User: The target is a bacterial CHC2 zinc finger domain-containing protein, possibly just one domain of it. Where does this 63-residue minibinder sit?

Target: KSPIEEIIGEHVQLRNSGGGNLKGICPFHDEKSPSLSVSPPRGLYYCFGCQAGGDVTRFLRDIEHLDFSEAVERLASRANITLR

Starting binder: SDEEDMAEARRILPILAKAIKKGKDSSELLEESRDRIKKIEEKDIRDFLYNNYDIAVDKIENS

The two are predicted to dock like this:
Amino acid sequence: KSPIEEIIGEHVQLRNSGGGNLKGICPFHDEKSPSLSVSPPRGLYYCFGCQAGGDVTRFLRDIEHLDFSEAVERLASRANITLR
Amino acid sequence: SDEEDMAEARRILPILAKAIKKGKDSSELLEESRDRIKKIEEKDIRDFLYNNYDIAVDKIENS
């Protein structure tokens, strides 16, 4: 499972929407219907409701309120990569 | 090229967002978006854009 699918999936219930892509309700603003699109092959997401978008590092920064270095460390930790 | 397709994707996504805001009057924006998406050469980028297109249509139809 790709990092973006795994990480976003911890915050959003993702559904298959064809072509290896996923959709869900955006966690960054209030809505009742899906606006969030996720592409595991490209490692990208986008939300029409609030125009949030980017790669998994951007998602972590926005959802956990991390800076870039903290987000990179969080990703490395998940991938079992030692940051030494 | 991948770089050209990503640049075009960044131009298409705002068009889809505008289509959602226009609601039922969005046919020209949706048509423009669909025409541009089908010209994307990289399959993964094209599929991502079609995913966004389908989401936009669903929001417009269910608004």

Expert: It lies across the target's strands, including S35 to S39 and L44 to Y46, and neighboring loops carrying R42 and F48. Binder helices 1 and 3 make the contacts. Both chains have an F48, so I specify which. All structures and binding outcomes here are computed, not measured.

User: How does the first round, A17V+D44Y+D47N+N51F, fare?

Expert: It underperforms badly in silico, with no reliable pose. Binder N51 hydrogen-bonds to target S17, S37 and the L22 backbone, which phenylalanine cannot do. That is a plausible cause, though added bulk at binder 17 and 44 could also matter.

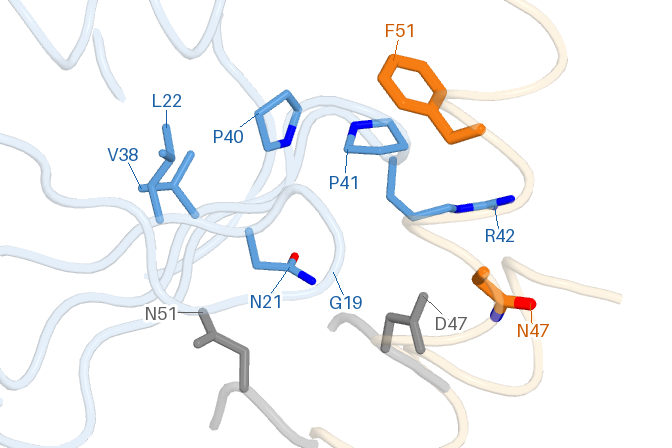
N51F and D47N overlaid on the earlier pose near target N21, L22 and R42, with old side chains gray, new ones orange and target residues blue. Here and below, any dashes link polar atoms that lie close in one sampled model; the text goes by what most predictions agree on, which may be fewer bonds.

User: What about M6R+A56G?

Expert: It comes out far behind in the prediction, and its placement is uncertain. Binder M6 rests against target L44, so arginine may bring unwelcome positive charge near target R42. Glycine at 56, where alanine grazes target F48, could loosen helix 3.

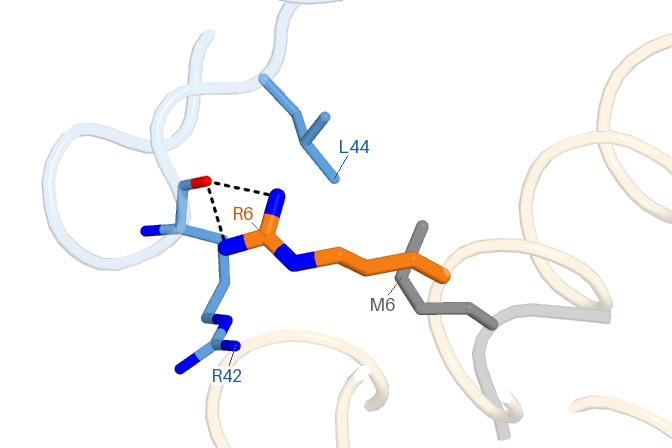
M6R beside target R42 and L44.

User: And N51H+N52L?

Expert: The pair is expected to hurt greatly, and no dependable complex emerges. Both binder asparagines hydrogen-bond to target S37. Leucine's side chain cannot, and histidine may not match the amide's geometry.

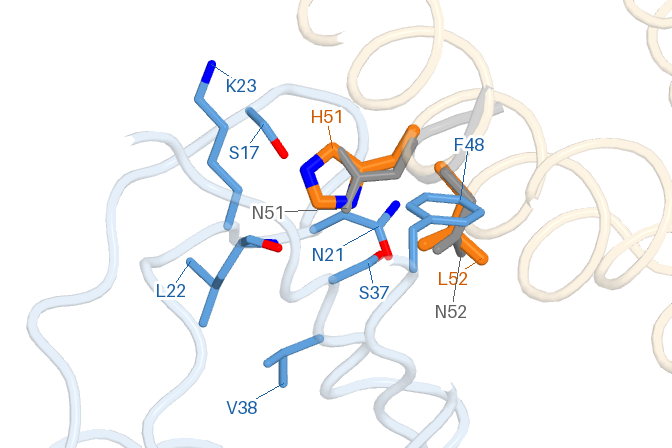
N51H and N52L overlaid on the earlier pose near target S17, S37 and F48.

User: What does E42D+D47N do?

Expert: It outperforms the start in silico and becomes the working design. Binder E42, in a loop, has no steady target contact, whereas the shorter D42 forms a salt bridge with target R42, a likely contributor. Binder 47 keeps its backbone hydrogen bond to target N21. Elsewhere, binder A56 settles against target F48, while binder I55 loses touch with target K23.

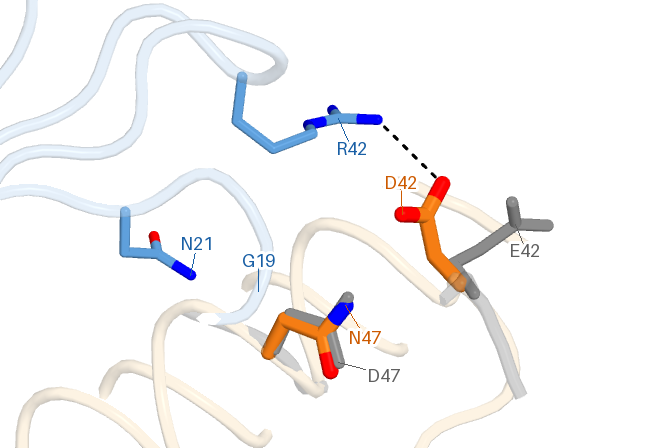
D47N and E42D with target G19, N21 and R42.

User: How about N51L+A56L+K59Y?

Expert: The prediction puts it far behind, without a trustworthy pose. Leucine removes binder N51's hydrogen-bonding amide, and tyrosine gives up binder K59's salt bridge to target E31. A larger residue at 56 might also crowd target F48.

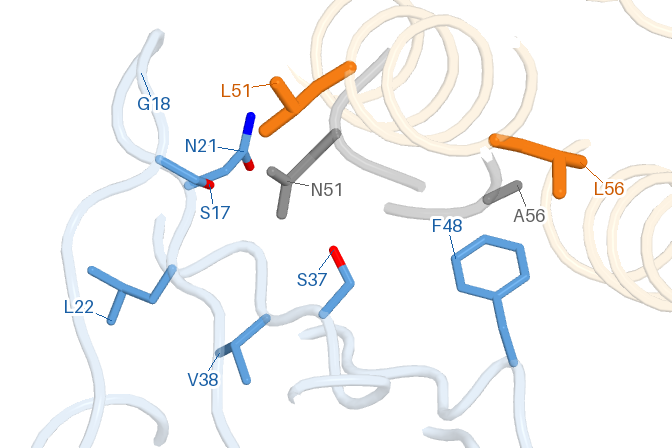
N51L and A56L near target S17, S37 and F48.

User: What happens with L13P+N47D+A56L?

Expert: It falls far short of the working design in silico, with docking unresolved. Binder L13 leans on target Y46 from within helix 1, which proline probably distorts. The reversal at 47 and the bulk at 56 may contribute.

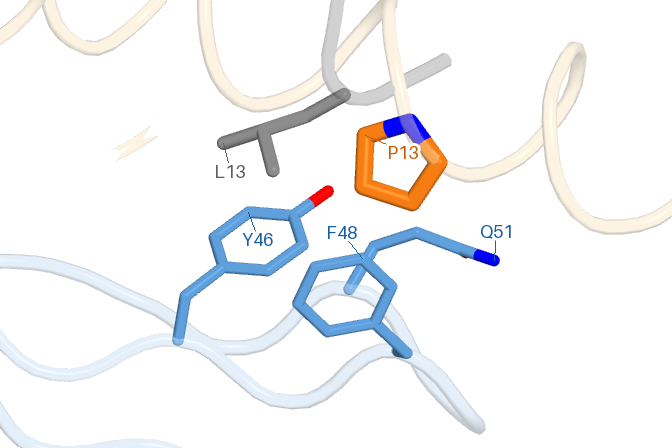
L13P near target Y46, F48 and Q51.

User: And L13I+S27A+D44Y+N51F?

Expert: A large loss is predicted, and the binder finds no convincing position. Binder S27 has no steady target contact, but isoleucine reshapes the contact with target Y46, and tyrosine replaces an acid lying against target P41 and R42. Losing binder N51's hydrogen bonds is again a suspect.

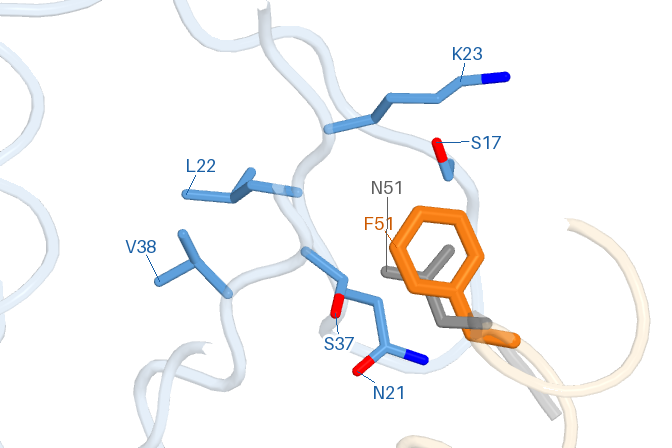
N51F among target S17, N21, L22 and S37.

User: What of L13I+L16D+A17M+I45K?

Expert: These changes are expected to hurt severely, leaving the pose in doubt. Aspartate puts charge where binder L16 meets the ring of target F48, and lysine puts a positive group where binder I45 touches target R42. Either mismatch could be responsible, as could reshaping binder 13 and 17.

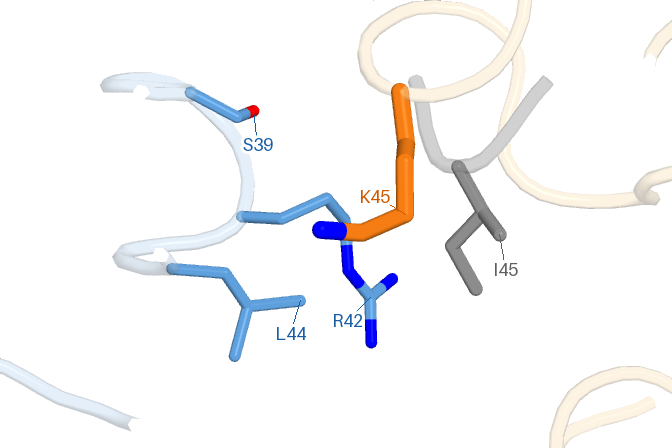
I45K overlaid on the earlier pose near target S39, R42 and L44.

User: How does L16Q+A56E+K59R compare?

Expert: It underperforms by a wide margin in silico, with no settled arrangement. Binder L16 and A56 both touch target F48, whose ring probably prefers nonpolar neighbors to glutamine and glutamate. Arginine keeps the charge at 59 but alters its reach.

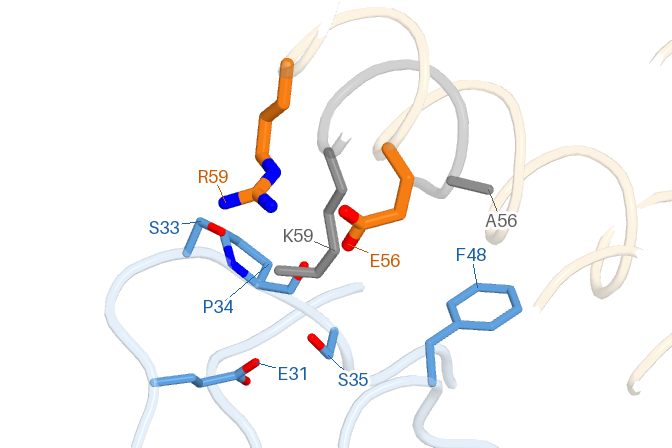
K59R and A56E overlaid on the earlier pose near target E31, S35 and F48.

User: And M6V+L16F+I20L?

Expert: This set comes out far behind in the prediction and yields no credible pose. Binder M6 contacts target L44, while binder L16 and I20 cover target F48. All the replacements are hydrophobic, suggesting that shape matters too.

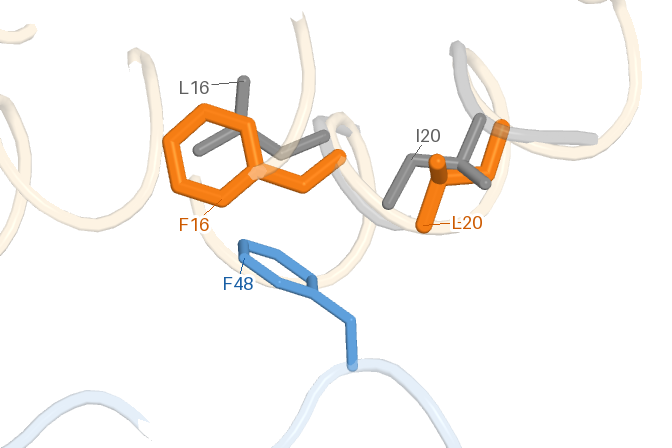
I20L and L16F overlaid on the earlier pose beside target F48.

User: What about I20V+I55T?

Expert: The pair underperforms in silico. Both smaller side chains still reach target F48, but binder T55 lacks isoleucine's contacts with target S35 and S37. Binder N51 also loses its hydrogen bond to the target L22 backbone, so helix 3 may be seated less snugly.

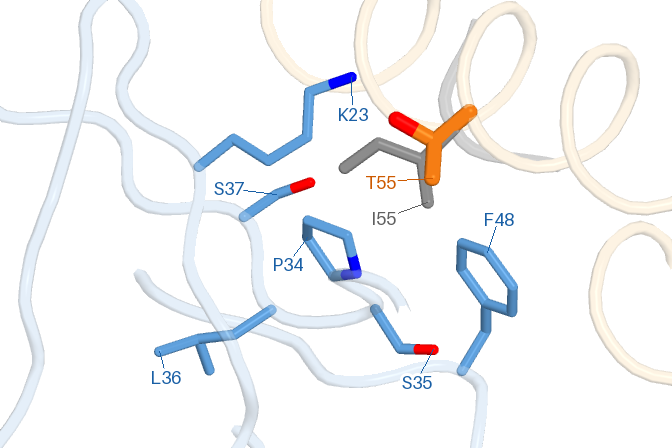
I55T near target S35, S37 and F48.

User: Where does D42A+N52Q land?

Expert: Far behind in the prediction, with no reliable docking. Alanine removes binder D42's salt bridge to target R42. The starting design docks without that bridge, so I also suspect glutamine is too long for binder N52's place between target S37 and F48.

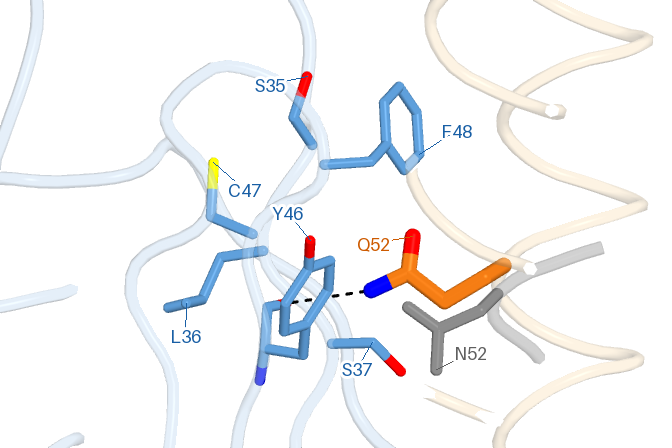
N52Q near target S37, Y46 and F48.

User: And D2T+N47Y+A56M+K59N?

Expert: It is expected to hurt heavily, and the complex is poorly defined. Binder D2 and K59 give up the charges that pair with target R42 and E31, while 47 and 56 grow near target N21 and F48. These effects cannot be separated.

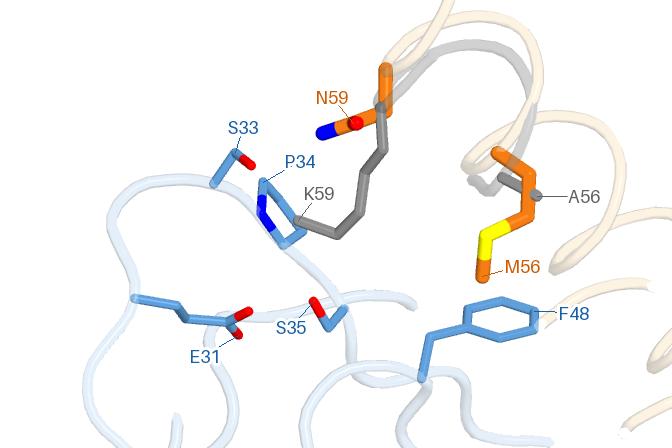
K59N and A56M overlaid on the earlier pose near target E31, S35 and F48.

User: What does D2E+N47Y+F48Q+A56V give?

Expert: A steep drop in silico, without a clear binding position. Binder F48 lies across target S37, V38, S39, L44 and Y45. Glutamine cannot supply that broad nonpolar face, making it the leading suspect, although it is never changed alone.

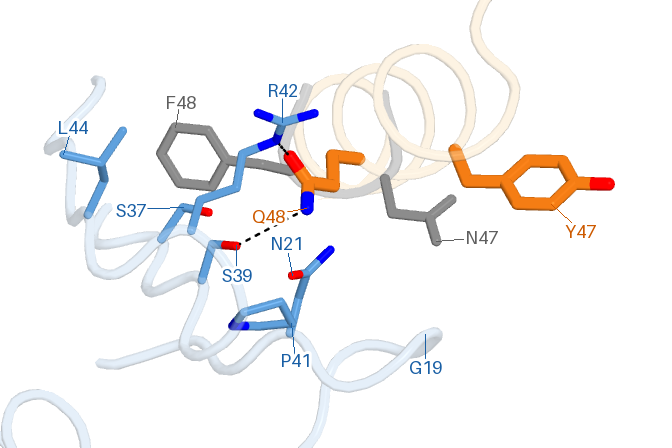
F48Q and N47Y near target N21, S37, S39 and L44.

User: How about N47R+I55L?

Expert: The pair trails far behind in the prediction, its pose uncertain. Leucine branches differently from binder I55 and may fit poorly against target S35, S37 and F48. Binder 47 bonds to target N21 through its backbone, so that contact does not explain any harm from arginine.

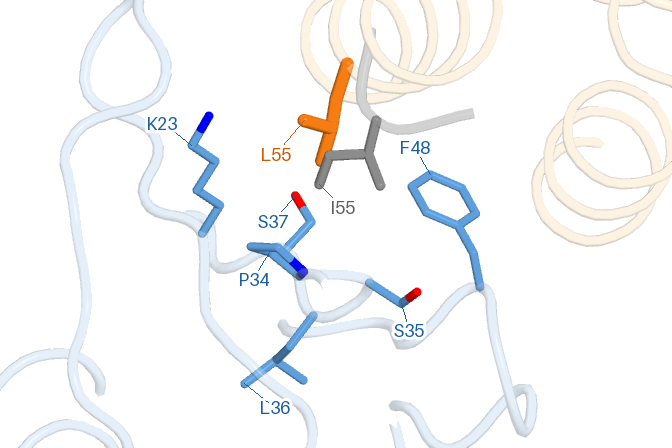
I55L near target S35, S37 and F48.

User: And D44E+N52T?

Expert: It underperforms sharply in silico, and no firm pose appears. Glutamate lengthens the binder side chain against target P41 and R42. Threonine could still hydrogen-bond to target S37, but its branching may suit the helix or the space beside target F48 poorly.

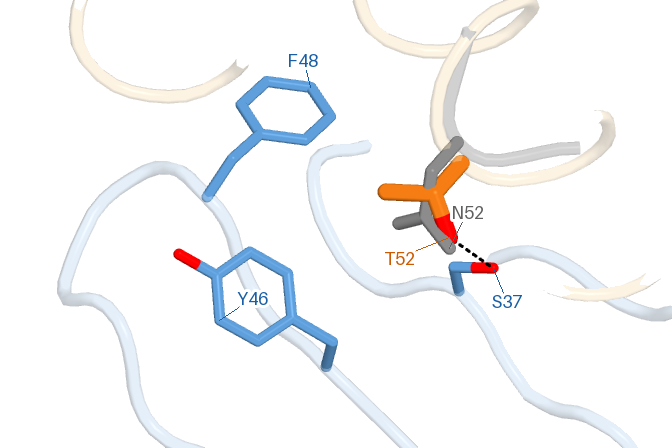
N52T with target S37, Y46 and F48.

User: What about E41K+N52S+K59L?

Expert: It comes out far ahead in the prediction and becomes the working design. Binder S52 keeps asparagine's hydrogen bond to target S37 and its contact with target F48. Binder L59 rests on target S33 and S35, giving up lysine's salt bridge to target E31 and its hydrogen bonds to target S33, P34 and S35. Binder I55 regains target K23, binder A56 loses target F48, and binder 41 has no steady contact either way.

Exposed polar bonds compete with water, and leucine favors helices, so the trade may be worthwhile. No single change can take the credit.

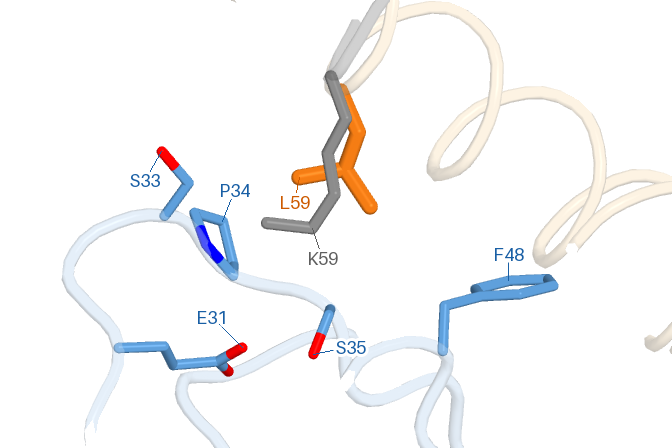
K59L near target E31, S33, P34 and S35.

User: And M6L+K18E+K22L+K38E?

Expert: It outperforms the working design in silico and is carried forward. Binder L6 only brushes target R42 and L44, whereas methionine sits against L44. Binder 18, 22 and 38 have no steady target contact before or after. The contacts do not explain the gain, though a more negative binder might suit the site's basic residues.

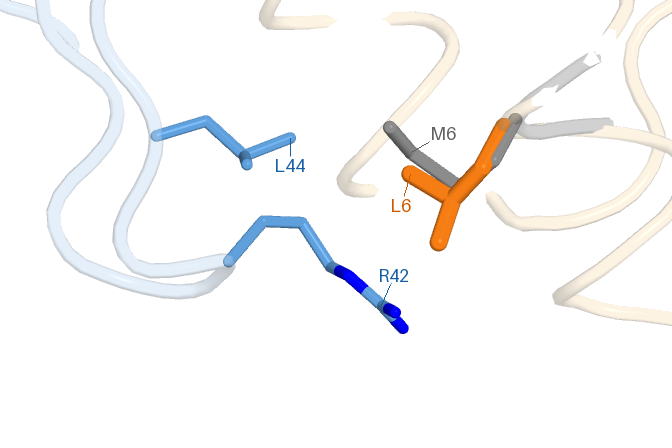
M6L beside target R42 and L44.

User: Which design is best overall?

Expert: That last one, which is predicted to be far ahead of the start and has a confidently modelled interface. It carries M6L+K18E+K22L+K38E+E41K+E42D+D47N+N52S+K59L.

Final binder: SDEEDLAEARRILPILAEAIKLGKDSSELLEESRDRIEKIKDKDIRNFLYNSYDIAVDLIENS

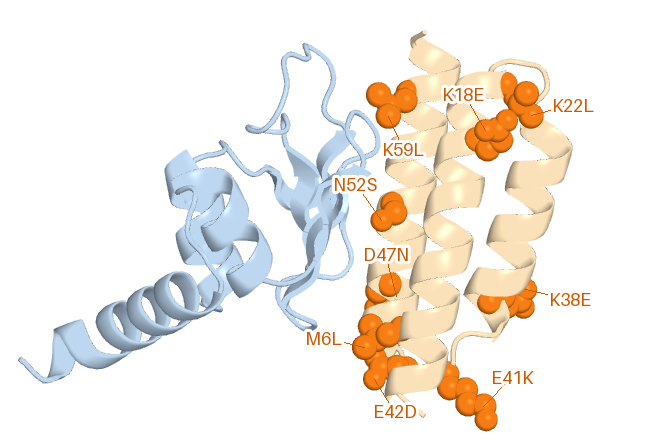
The whole final complex, with the target pale blue, the binder pale orange and side chains that differ from the start as orange spheres.

User: What does this target want from a binder?

Expert: The predictions favor an aromatic binder F48 across the target strands, and nonpolar binder L13, L16, I20, I55 and A56 around target F48. Binder 51 does best as asparagine, bonding to target S17, S37 and the L22 backbone. At binder 52, small, unbranched, polar serine or asparagine suits target S37. Around target R42, they favor acidic binder D2, D42 and D44 alongside nonpolar I45. Leucine at binder 59 can serve against target S33 and S35 without a salt bridge.

They argue against replacing binder N51 or F48, putting proline in helix 1, adding bulk at binder 56 or polarity at binder 16, and placing positive side chains beside target R42. Even similar hydrophobic replacements look risky around target F48. Because every round combines changes, these preferences remain inferences.